# An antibody Fv against an Actinomycetes EthD domain-containing protein

The starting design is an antibody Fv that sits across a mostly helical face of an EthD domain-containing protein from Actinomycetes bacterium. All structures and binding effects described here come from computation rather than experiment.

Target: MTVKVHIWLRRKEGISPEDFREYWVNTHAPISRDGYEHLKGYDIHLVTKVPRDAEAPYDGLAVLTWEDRDGFGADMQSEVAKQGTDDLANFTSASGLLFVEEIPVK

Starting design: VH: QVQLVQSGAEVKKPGSSVKVSCKASGGNSSFILISWVRQAPGQGLEWMGRILLSIQAINYAQKFQGRVTITADKSTSTAYMELSSLRSEDTAVYYCARGNDGNKSQVGSFAYWGQGTLVTVSS VL: DIQMTQSPSSVSASVGDRVTITCRASQGIRKLLAWYQQTPGKAPKLLIYAADNLVSGVPSRFSGSGSGTDFTLTISSLQPEDFATYYCQQRILFPLTFGPGTKVDIK

The two are predicted to dock like this:
Amino acid sequence: MTVKVHIWLRRKEGISPEDFREYWVNTHAPISRDGYEHLKGYDIHLVTKVPRDAEAPYDGLAVLTWEDRDGFGADMQSEVAKQGTDDLANFTSASGLLFVEEIPVK
Amino acid sequence: QVQLVQSGAEVKKPGSSVKVSCKASGGNSSFILISWVRQAPGQGLEWMGRILLSIQAINYAQKFQGRVTITADKSTSTAYMELSSLRSEDTAVYYCARGNDGNKSQVGSFAYWGQGTLVTVSS
Amino acid sequence: DIQMTQSPSSVSASVGDRVTITCRASQGIRKLLAWYQQTPGKAPKLLIYAADNLVSGVPSRFSGSGSGTDFTLTISSLQPEDFATYYCQQRILFPLTFGPGTKVDIK
């Protein structure tokens, strides 16, 4: 059974949206992108605009996918996971993890 | 052409501190990720930590945490490594090193190196 | 920490010989391995990244292979300028760690 995870991130105070993007894509993401043995998908969704200039609930969303629970469990118990989590302090002020079900309706 | 130029050799007494600089030029000036690697005489290579200059994001090797401080000055594209409470076994050549900009497959591989800074710790 | 070992610790060979250097990681590192060449008094030079990708400008006599825990650097026909020490390096986990080196002496 496929495991899909959403991790929302809020940008650390004092860094620009451009620096947040650059660090995430080029420095942070490689830790888990390359280190997780069983990871099958990793997409970054950056918030670029909120209607009516409202406050966004987060600045970006990581969408990670595993083919099954065993691979997910192995990767999440790994030192790679610990180091990826530790690295969040370098560019985020808050984050959260959600397990999700993907339901294609079109 | 990417270049990394380091500060000159230093002779230090045990218990003191040393601060080595590494000035980056060429390449992508908005993405400068510098690692510090040392090599004791006749020995192998030891990674100490890294810093991204733009936001001063740091990852330390745990062995050096508490004794090493890695900093940067973005305006001069310069990284610094300061090692405190020096001991004779800290005698080494200290290198700064950088990856190939934007190559996802070369992250954590060091295509460019400074010339090295010899730090000698003796009584 | 991931320990890297190399074999042999040194080798003496003649010009034209095929030289093989092995590197072993204490746990799986996928293909996240680099090879460096270092001549005395100089900084290391990156030869190979991601186990088997040759850096532009490095002679084609150098090649890399391996995945998981076991990796090989091969010099197909040793040249006088290949006298150096060779290091492997993993990049899956902090701290980034290097092998102890293999010294290649040329007669």

Residues are numbered sequentially along each chain, not by an antibody scheme. Heavy Leu52, Ile55 and Ala57 in CDR-H2 gather around target Tyr23, while CDR-H3 reaches target Pro30 and Arg33. The light chain covers target Asp34 through Glu37, along with the helix carrying target Glu79, Val80 and Gln83. Each candidate is made from and compared with the parent, the best design so far.

## Heavy Phe31Tyr and Ala111Gln

Heavy Phe31 in CDR-H1 rests against target Glu22 and Asn26, while heavy Ala111 in CDR-H3 has no lasting target contact. Changing them to tyrosine and glutamine is predicted to stabilize the complex, and both mutations carry forward.

The tyrosine keeps the ring contacts and adds a hydrogen bond to target Thr27, while the glutamine stays off the target. The new bond may help, but neither mutation can be credited alone.

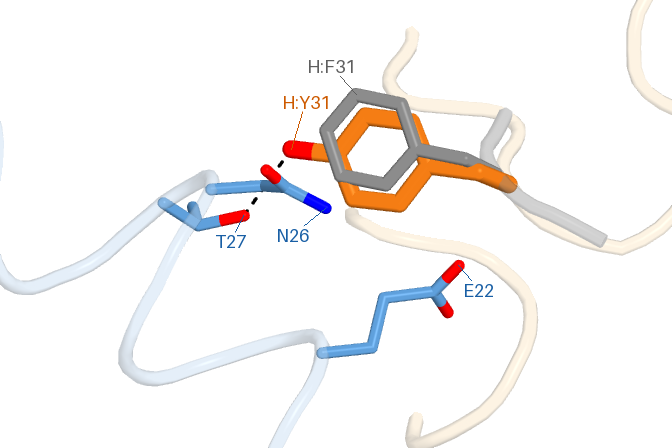
Heavy Phe31Tyr, with the old side chain gray, the new one orange, and target Glu22, Asn26 and Thr27 blue. Here and below, any dashes link polar atoms that lie close in one sampled model; a bond that most other predictions lack is treated as absent in the text.

## Heavy Leu52Val

Heavy Leu52, which lies against target Tyr23, is shortened to valine. Predicted affinity rises, and this candidate becomes the parent.

Valine still meets target Tyr23, now joined by heavy Tyr31. Heavy Arg50 gains a hydrogen bond to target Tyr23 and a salt bridge with Asp87, while heavy Ile58 and Asn59 lose their respective bonds to target Asn90 and Asp87. The smaller side chain may let the loop settle more comfortably around the target ring.

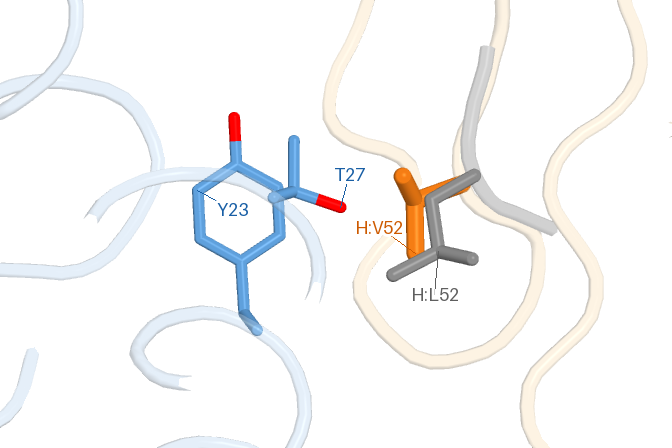
Heavy Leu52Val beside target Tyr23 and Thr27.

## Heavy Ile58His and light Ile92Asn

Histidine replaces heavy Ile58, which grazes target Asn90, and asparagine replaces light Ile92, which covers target Gly35 and Val80 from CDR-L3. The candidate comes out behind in the prediction.

The histidine backbone bonds to target Asn90, but the asparagine makes only faint contact, and heavy Arg50 and Lys74 lose their salt bridges with target Asp87 and Asp19. Losing nonpolar cover over target Val80 is one plausible cost.

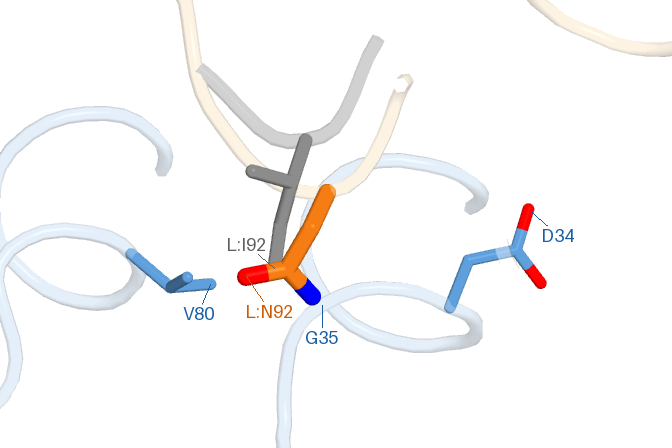
Light Ile92Asn with target Asp34, Gly35 and Val80.

## Heavy Arg50Phe

Phenylalanine replaces heavy Arg50, the CDR-H2 partner of target Tyr23 and Asp87. Predicted affinity is about level, and the parent stays.

The ring only brushes target Tyr23 and Thr27, while light Phe94 picks up target Ile31. The arginine's polar bonds appear dispensable, perhaps because they just repay the cost of shedding water.

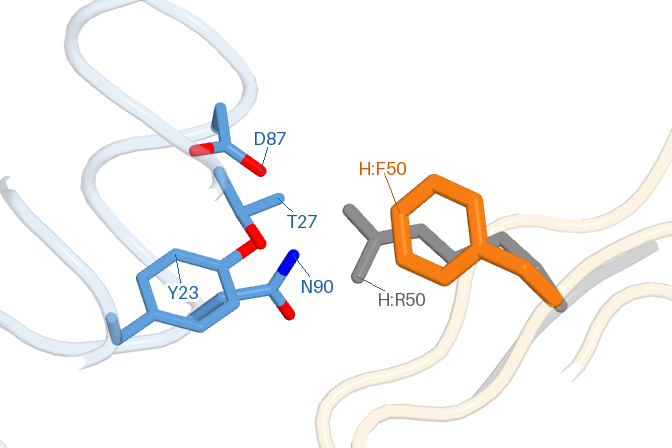
Heavy Arg50Phe with target Tyr23, Thr27, Asp87 and Asn90.

## Heavy Val107Pro and light Phe94Leu

Heavy Val107 in CDR-H3 touches target Pro30. Light Phe94 in CDR-L3 leans on target Gln83 and hydrogen-bonds to it through the backbone. Proline and leucine in their places are predicted to be tolerated, without displacing the parent.

The contact with target Pro30 and the backbone bond both survive, suggesting that the aromatic ring adds little.

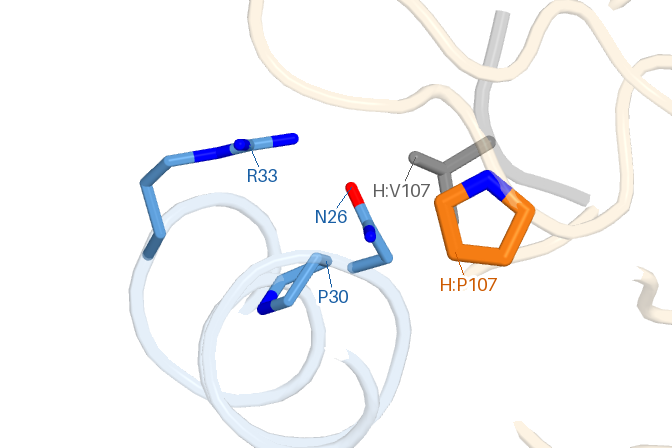
Heavy Val107Pro near target Asn26, Pro30 and Arg33.

## Heavy Asn59Ser and light Leu93Tyr

Heavy Asn59 in CDR-H2 hydrogen-bonds to target Asn90 in the parent, and light Leu93 in CDR-L3 nestles among target Glu79, Val80 and Gln83. Mutation to serine and tyrosine is predicted to destabilize the complex severely.

Serine loses the bond, the tyrosine turns toward target Gly35 and bonds to its backbone, and the heavy Arg50 and Lys74 salt bridges disappear. The ring may be too bulky for the leucine's site, though the serine could share the blame.

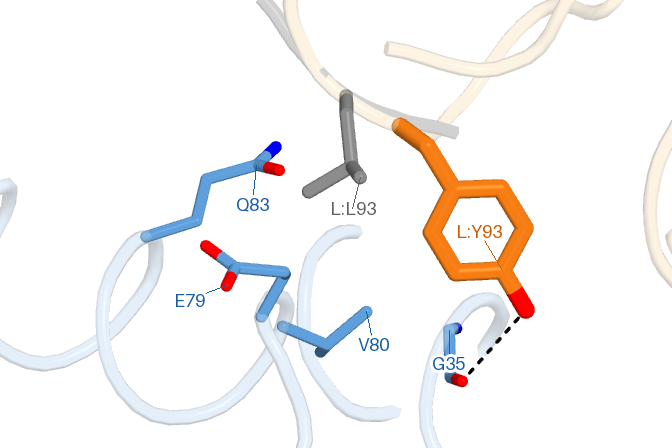
Light Leu93Tyr with target Gly35, Glu79, Val80 and Gln83.

## Light Arg30Asn and Leu32Lys

In CDR-L1, light Arg30 bonds to the backbone of target Asp34 and Tyr36 and pairs with Glu37, while light Leu32 touches target Asp34. Substituting asparagine and lysine is computed to be unfavorable.

Lysine gains a salt bridge with target Asp34, but asparagine scarcely reaches the target, and heavy Arg50 loses its bonds. The new charge pair may not make up for the thinner contact along this stretch.

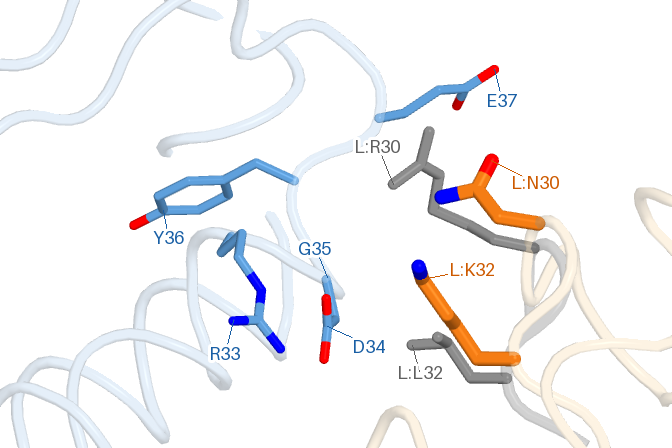
Light Arg30Asn and Leu32Lys beside target Arg33 through Glu37.

## Heavy Asp101Asn

Heavy Asp101 in CDR-H3 has no persistent target partner, and asparagine removes its charge. The prediction hardly moves. No contact appears, so this charge probably matters little to the interface.

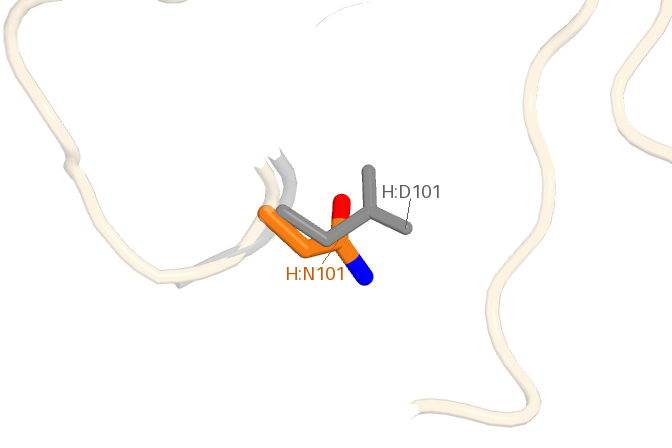
Heavy Asp101Asn, with no target residue close enough to draw.

## Heavy Tyr31Phe and light Leu93Ser

Heavy Tyr31, which lies along target Glu22, Tyr23 and Asn26 and bonds to Thr27, reverts to phenylalanine. Light Leu93, against target Glu79, Val80 and Gln83, becomes serine. Predicted affinity falls.

Phenylalanine keeps only target Glu22 and Asn26, and serine just skims target Gln83. Loss of the leucine's nonpolar surface is a likely contributor, although it cannot be separated from the reversion.

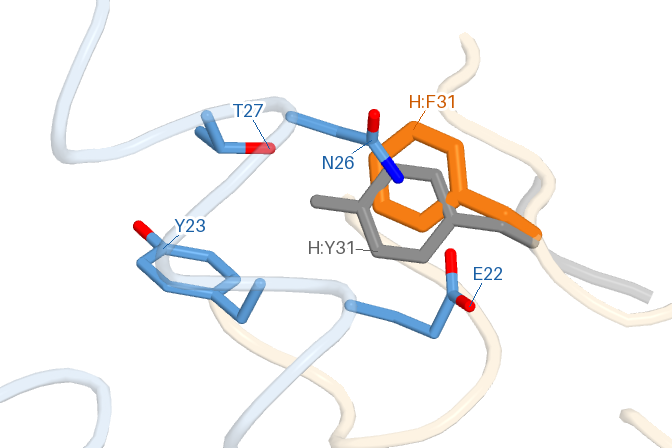
Heavy Tyr31Phe with target Glu22, Tyr23, Asn26 and Thr27.

## Light Arg30Leu and Phe94Gln

Leucine replaces light Arg30, which spans target Asp34 through Glu37, and glutamine replaces light Phe94 beside target Gln83. The candidate draws level with the parent in the prediction.

Leucine gives up the polar bonds but still lies against target Gly35 and Glu37, and glutamine retains the backbone bond to target Gln83. Covering this target loop may matter more than pairing with its charge.

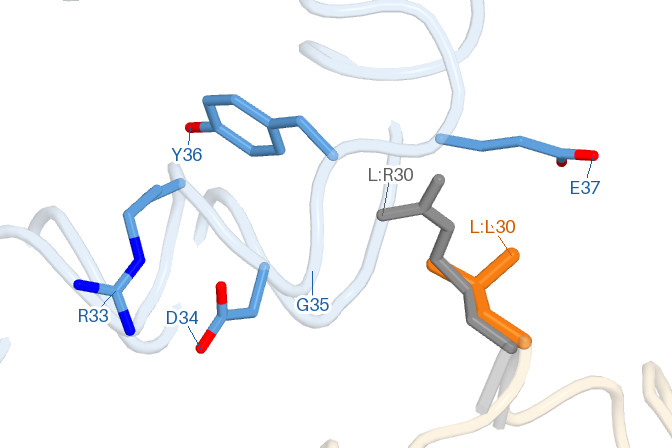
Light Arg30Leu beside target Arg33 through Glu37.

## Heavy Asn59Ser and light Ile92Thr

Heavy Asn59, bonded to target Asn90, becomes serine, and light Ile92, over target Gly35 and Val80, becomes threonine. Together the mutations are predicted to be damaging.

Serine leaves the target, threonine retains only target Gly35, and the heavy Arg50 and Lys74 salt bridges are lost. Either shortened side chain could be responsible, though a polar residue at light 92 again accompanies a predicted loss.

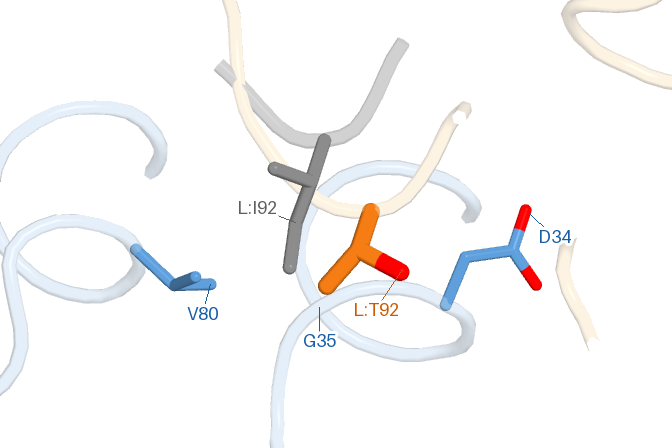
Light Ile92Thr with target Asp34, Gly35 and Val80.

## Heavy Ser54Glu

Heavy Ser54 in CDR-H2 sits just within reach of target Asp19. Glutamate here is computed to be strongly unfavorable.

The candidate cannot be placed reliably on the target, so its contacts are unknown. Repulsion from target Asp19, or crowding by the longer side chain, is a reasonable guess.

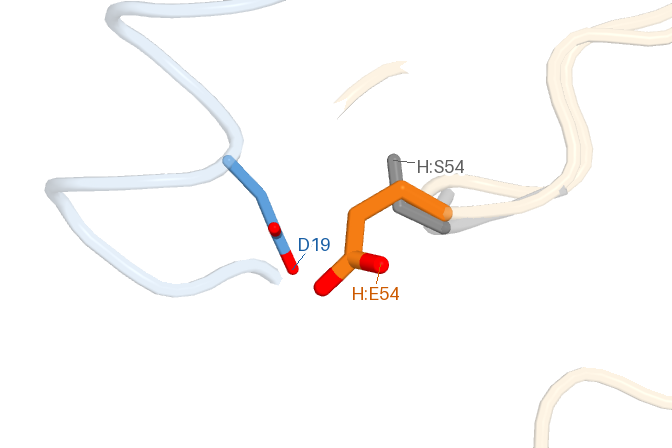
Heavy Ser54Glu laid onto the parent's pose, near target Asp19.

## Heavy Tyr31Met and Lys104Tyr

Methionine replaces heavy Tyr31, whose partners include target Asn26 and Thr27. Tyrosine replaces heavy Lys104 in CDR-H3, whose backbone bonds to target Arg33. The pair is predicted to destabilize the complex.

Methionine shifts to target Asp19, Glu22 and Tyr23. The new tyrosine keeps the backbone bond, touches target Val25 and bonds to Asn26. With gains as well as losses, the contacts offer no clear explanation.

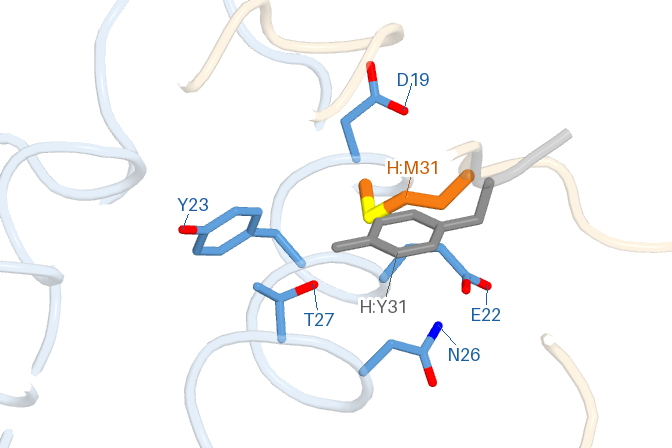
Heavy Tyr31Met with target Asp19, Glu22, Tyr23, Asn26 and Thr27.

## Heavy Lys104Arg and light Phe94Leu

Heavy Lys104 and light Phe94 use their backbones to bond to target Arg33 and Gln83, respectively. With arginine and leucine in their places, predicted affinity is essentially unchanged. Both bonds persist, probably because neither needs a particular side chain.

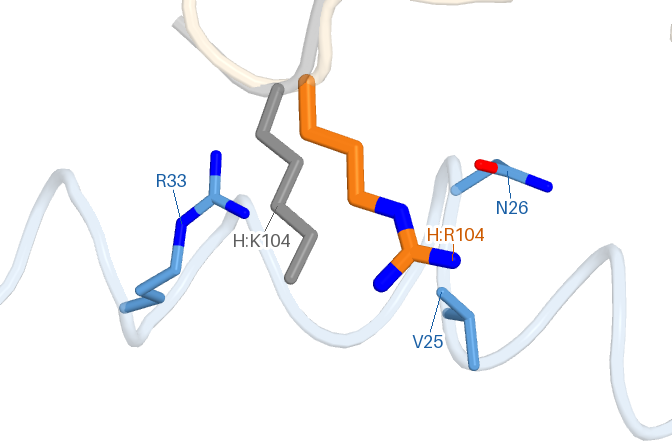
Heavy Lys104Arg near target Val25, Asn26 and Arg33.

## Heavy Val107Thr and light Arg91Tyr

Heavy Val107 meets target Pro30, while light Arg91 in CDR-L3 forms a salt bridge with target Asp34 close to the like charge of target Arg33. Threonine and tyrosine at these positions are computed to be neutral overall.

Threonine holds its contact, but tyrosine makes no lasting one. Removing the arginine's attraction and repulsion together may roughly cancel.

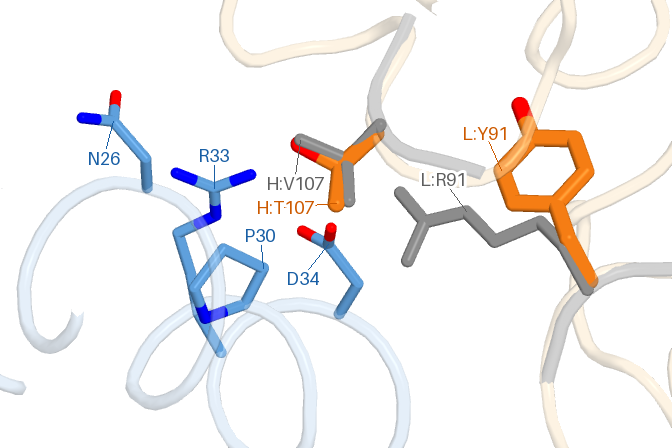
Heavy Val107Thr and light Arg91Tyr with target Asn26, Pro30, Arg33 and Asp34.

## Heavy Val107Ala and light Phe94Leu

Heavy Val107, on target Pro30, shrinks to alanine, and light Phe94, on target Gln83, becomes leucine. The candidate comes out neither ahead nor behind in the prediction.

Even alanine reaches target Pro30, and leucine preserves the backbone bond, so bulk seems unnecessary at heavy 107.

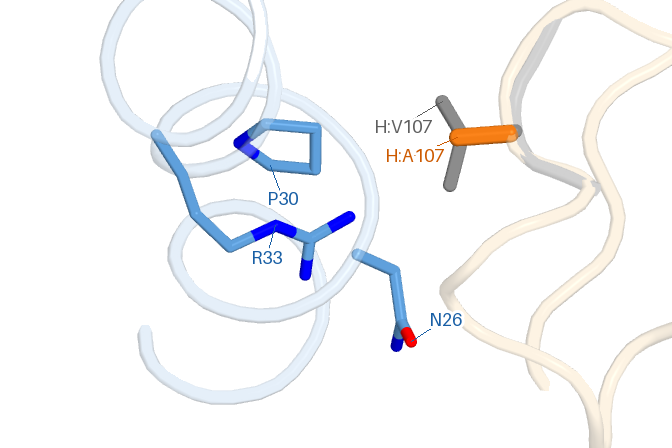
Heavy Val107Ala near target Asn26, Pro30 and Arg33.

## Heavy Leu33Pro and light Phe94Met

Proline replaces heavy Leu33 in CDR-H1, at the edge of target Thr27, and methionine replaces light Phe94 against target Gln83. The combination is predicted to be tolerated, with no gain.

Proline remains marginal and methionine keeps the backbone bond. Heavy Tyr31 trades target Tyr23, Asn26 and Thr27 for Glu18, while heavy Ile32 takes up target Asn26. CDR-H1 seems able to sit in more than one way.

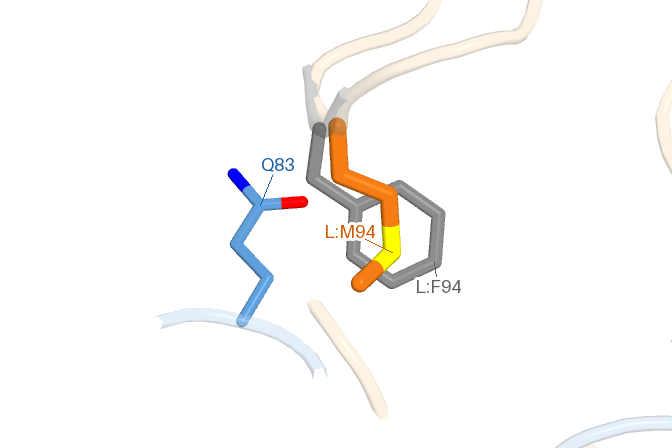
Light Phe94Met beside target Gln83.

## Heavy Tyr31Ser and light Phe94Gln

Heavy Tyr31, along target Glu22, Tyr23, Asn26 and Thr27, becomes serine, and light Phe94, at target Gln83, becomes glutamine. Predicted affinity holds about steady.

Serine touches only target Glu22, and glutamine maintains the backbone bond. The contacts do not explain why losing the tyrosine costs so little, but its bond to target Thr27 appears inessential.

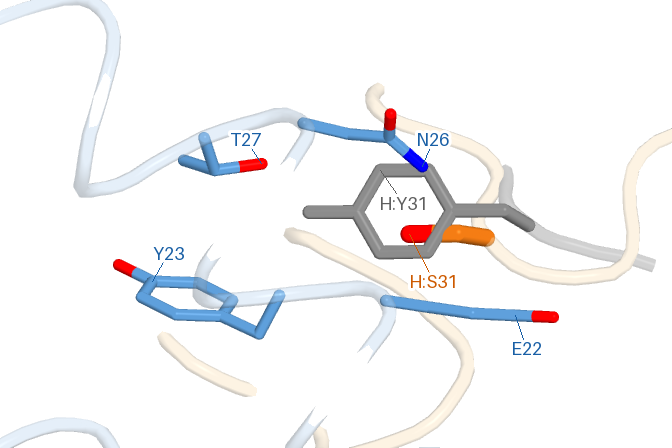
Heavy Tyr31Ser with target Glu22, Tyr23, Asn26 and Thr27.

## The final design: heavy Phe31Tyr, Leu52Val and Ala111Gln

The best design carries these three mutations and the original light chain. It comes out far ahead of the start in the prediction, with a confidently modelled interface.

Final design: VH: QVQLVQSGAEVKKPGSSVKVSCKASGGNSSYILISWVRQAPGQGLEWMGRIVLSIQAINYAQKFQGRVTITADKSTSTAYMELSSLRSEDTAVYYCARGNDGNKSQVGSFQYWGQGTLVTVSS VL: DIQMTQSPSSVSASVGDRVTITCRASQGIRKLLAWYQQTPGKAPKLLIYAADNLVSGVPSRFSGSGSGTDFTLTISSLQPEDFATYYCQQRILFPLTFGPGTKVDIK

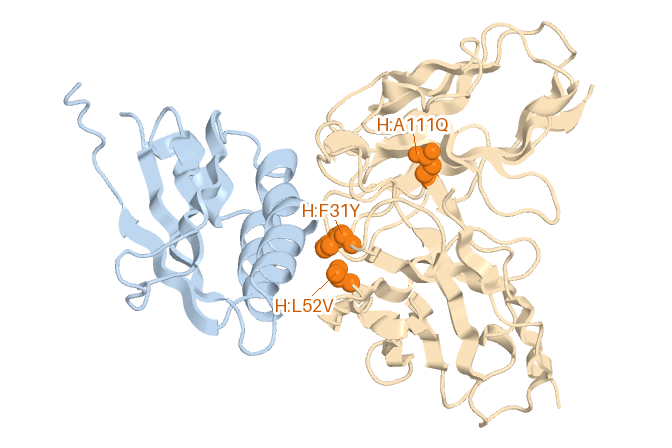
The whole final complex, with the target pale blue, the binder pale orange and the side chains that differ from the start as orange spheres.

## What this target wants from a binder

The predictions favor compact nonpolar side chains at two patches. Around target Tyr23, heavy Val52 sits with Ile55 and Ala57, and valine in place of leucine is the only individual mutation predicted to be advantageous. Around target Val80, light Ile92 and Leu93 are worth keeping: every candidate with a more polar replacement falls behind, although each also carries another mutation. Heavy Asn59, bonded to target Asn90, is favored over serine with the same caveat.

Light 30 appears to need enough side chain to cover target Gly35 and Glu37, whether arginine or leucine. Tyrosine is a reasonable choice at heavy 31, but not a demonstrated requirement. Light 94 and heavy 104 bond through their backbones, and light 94 accepts varied side chains, while several small residues serve at heavy 107. The salt bridges of heavy Arg50 and light Arg91 appear replaceable.

The predictions argue against glutamate at heavy 54 beside target Asp19, against combining asparagine at light 30 with lysine at light 32, and against trading the aliphatic contacts of light 92 and 93 for polar ones.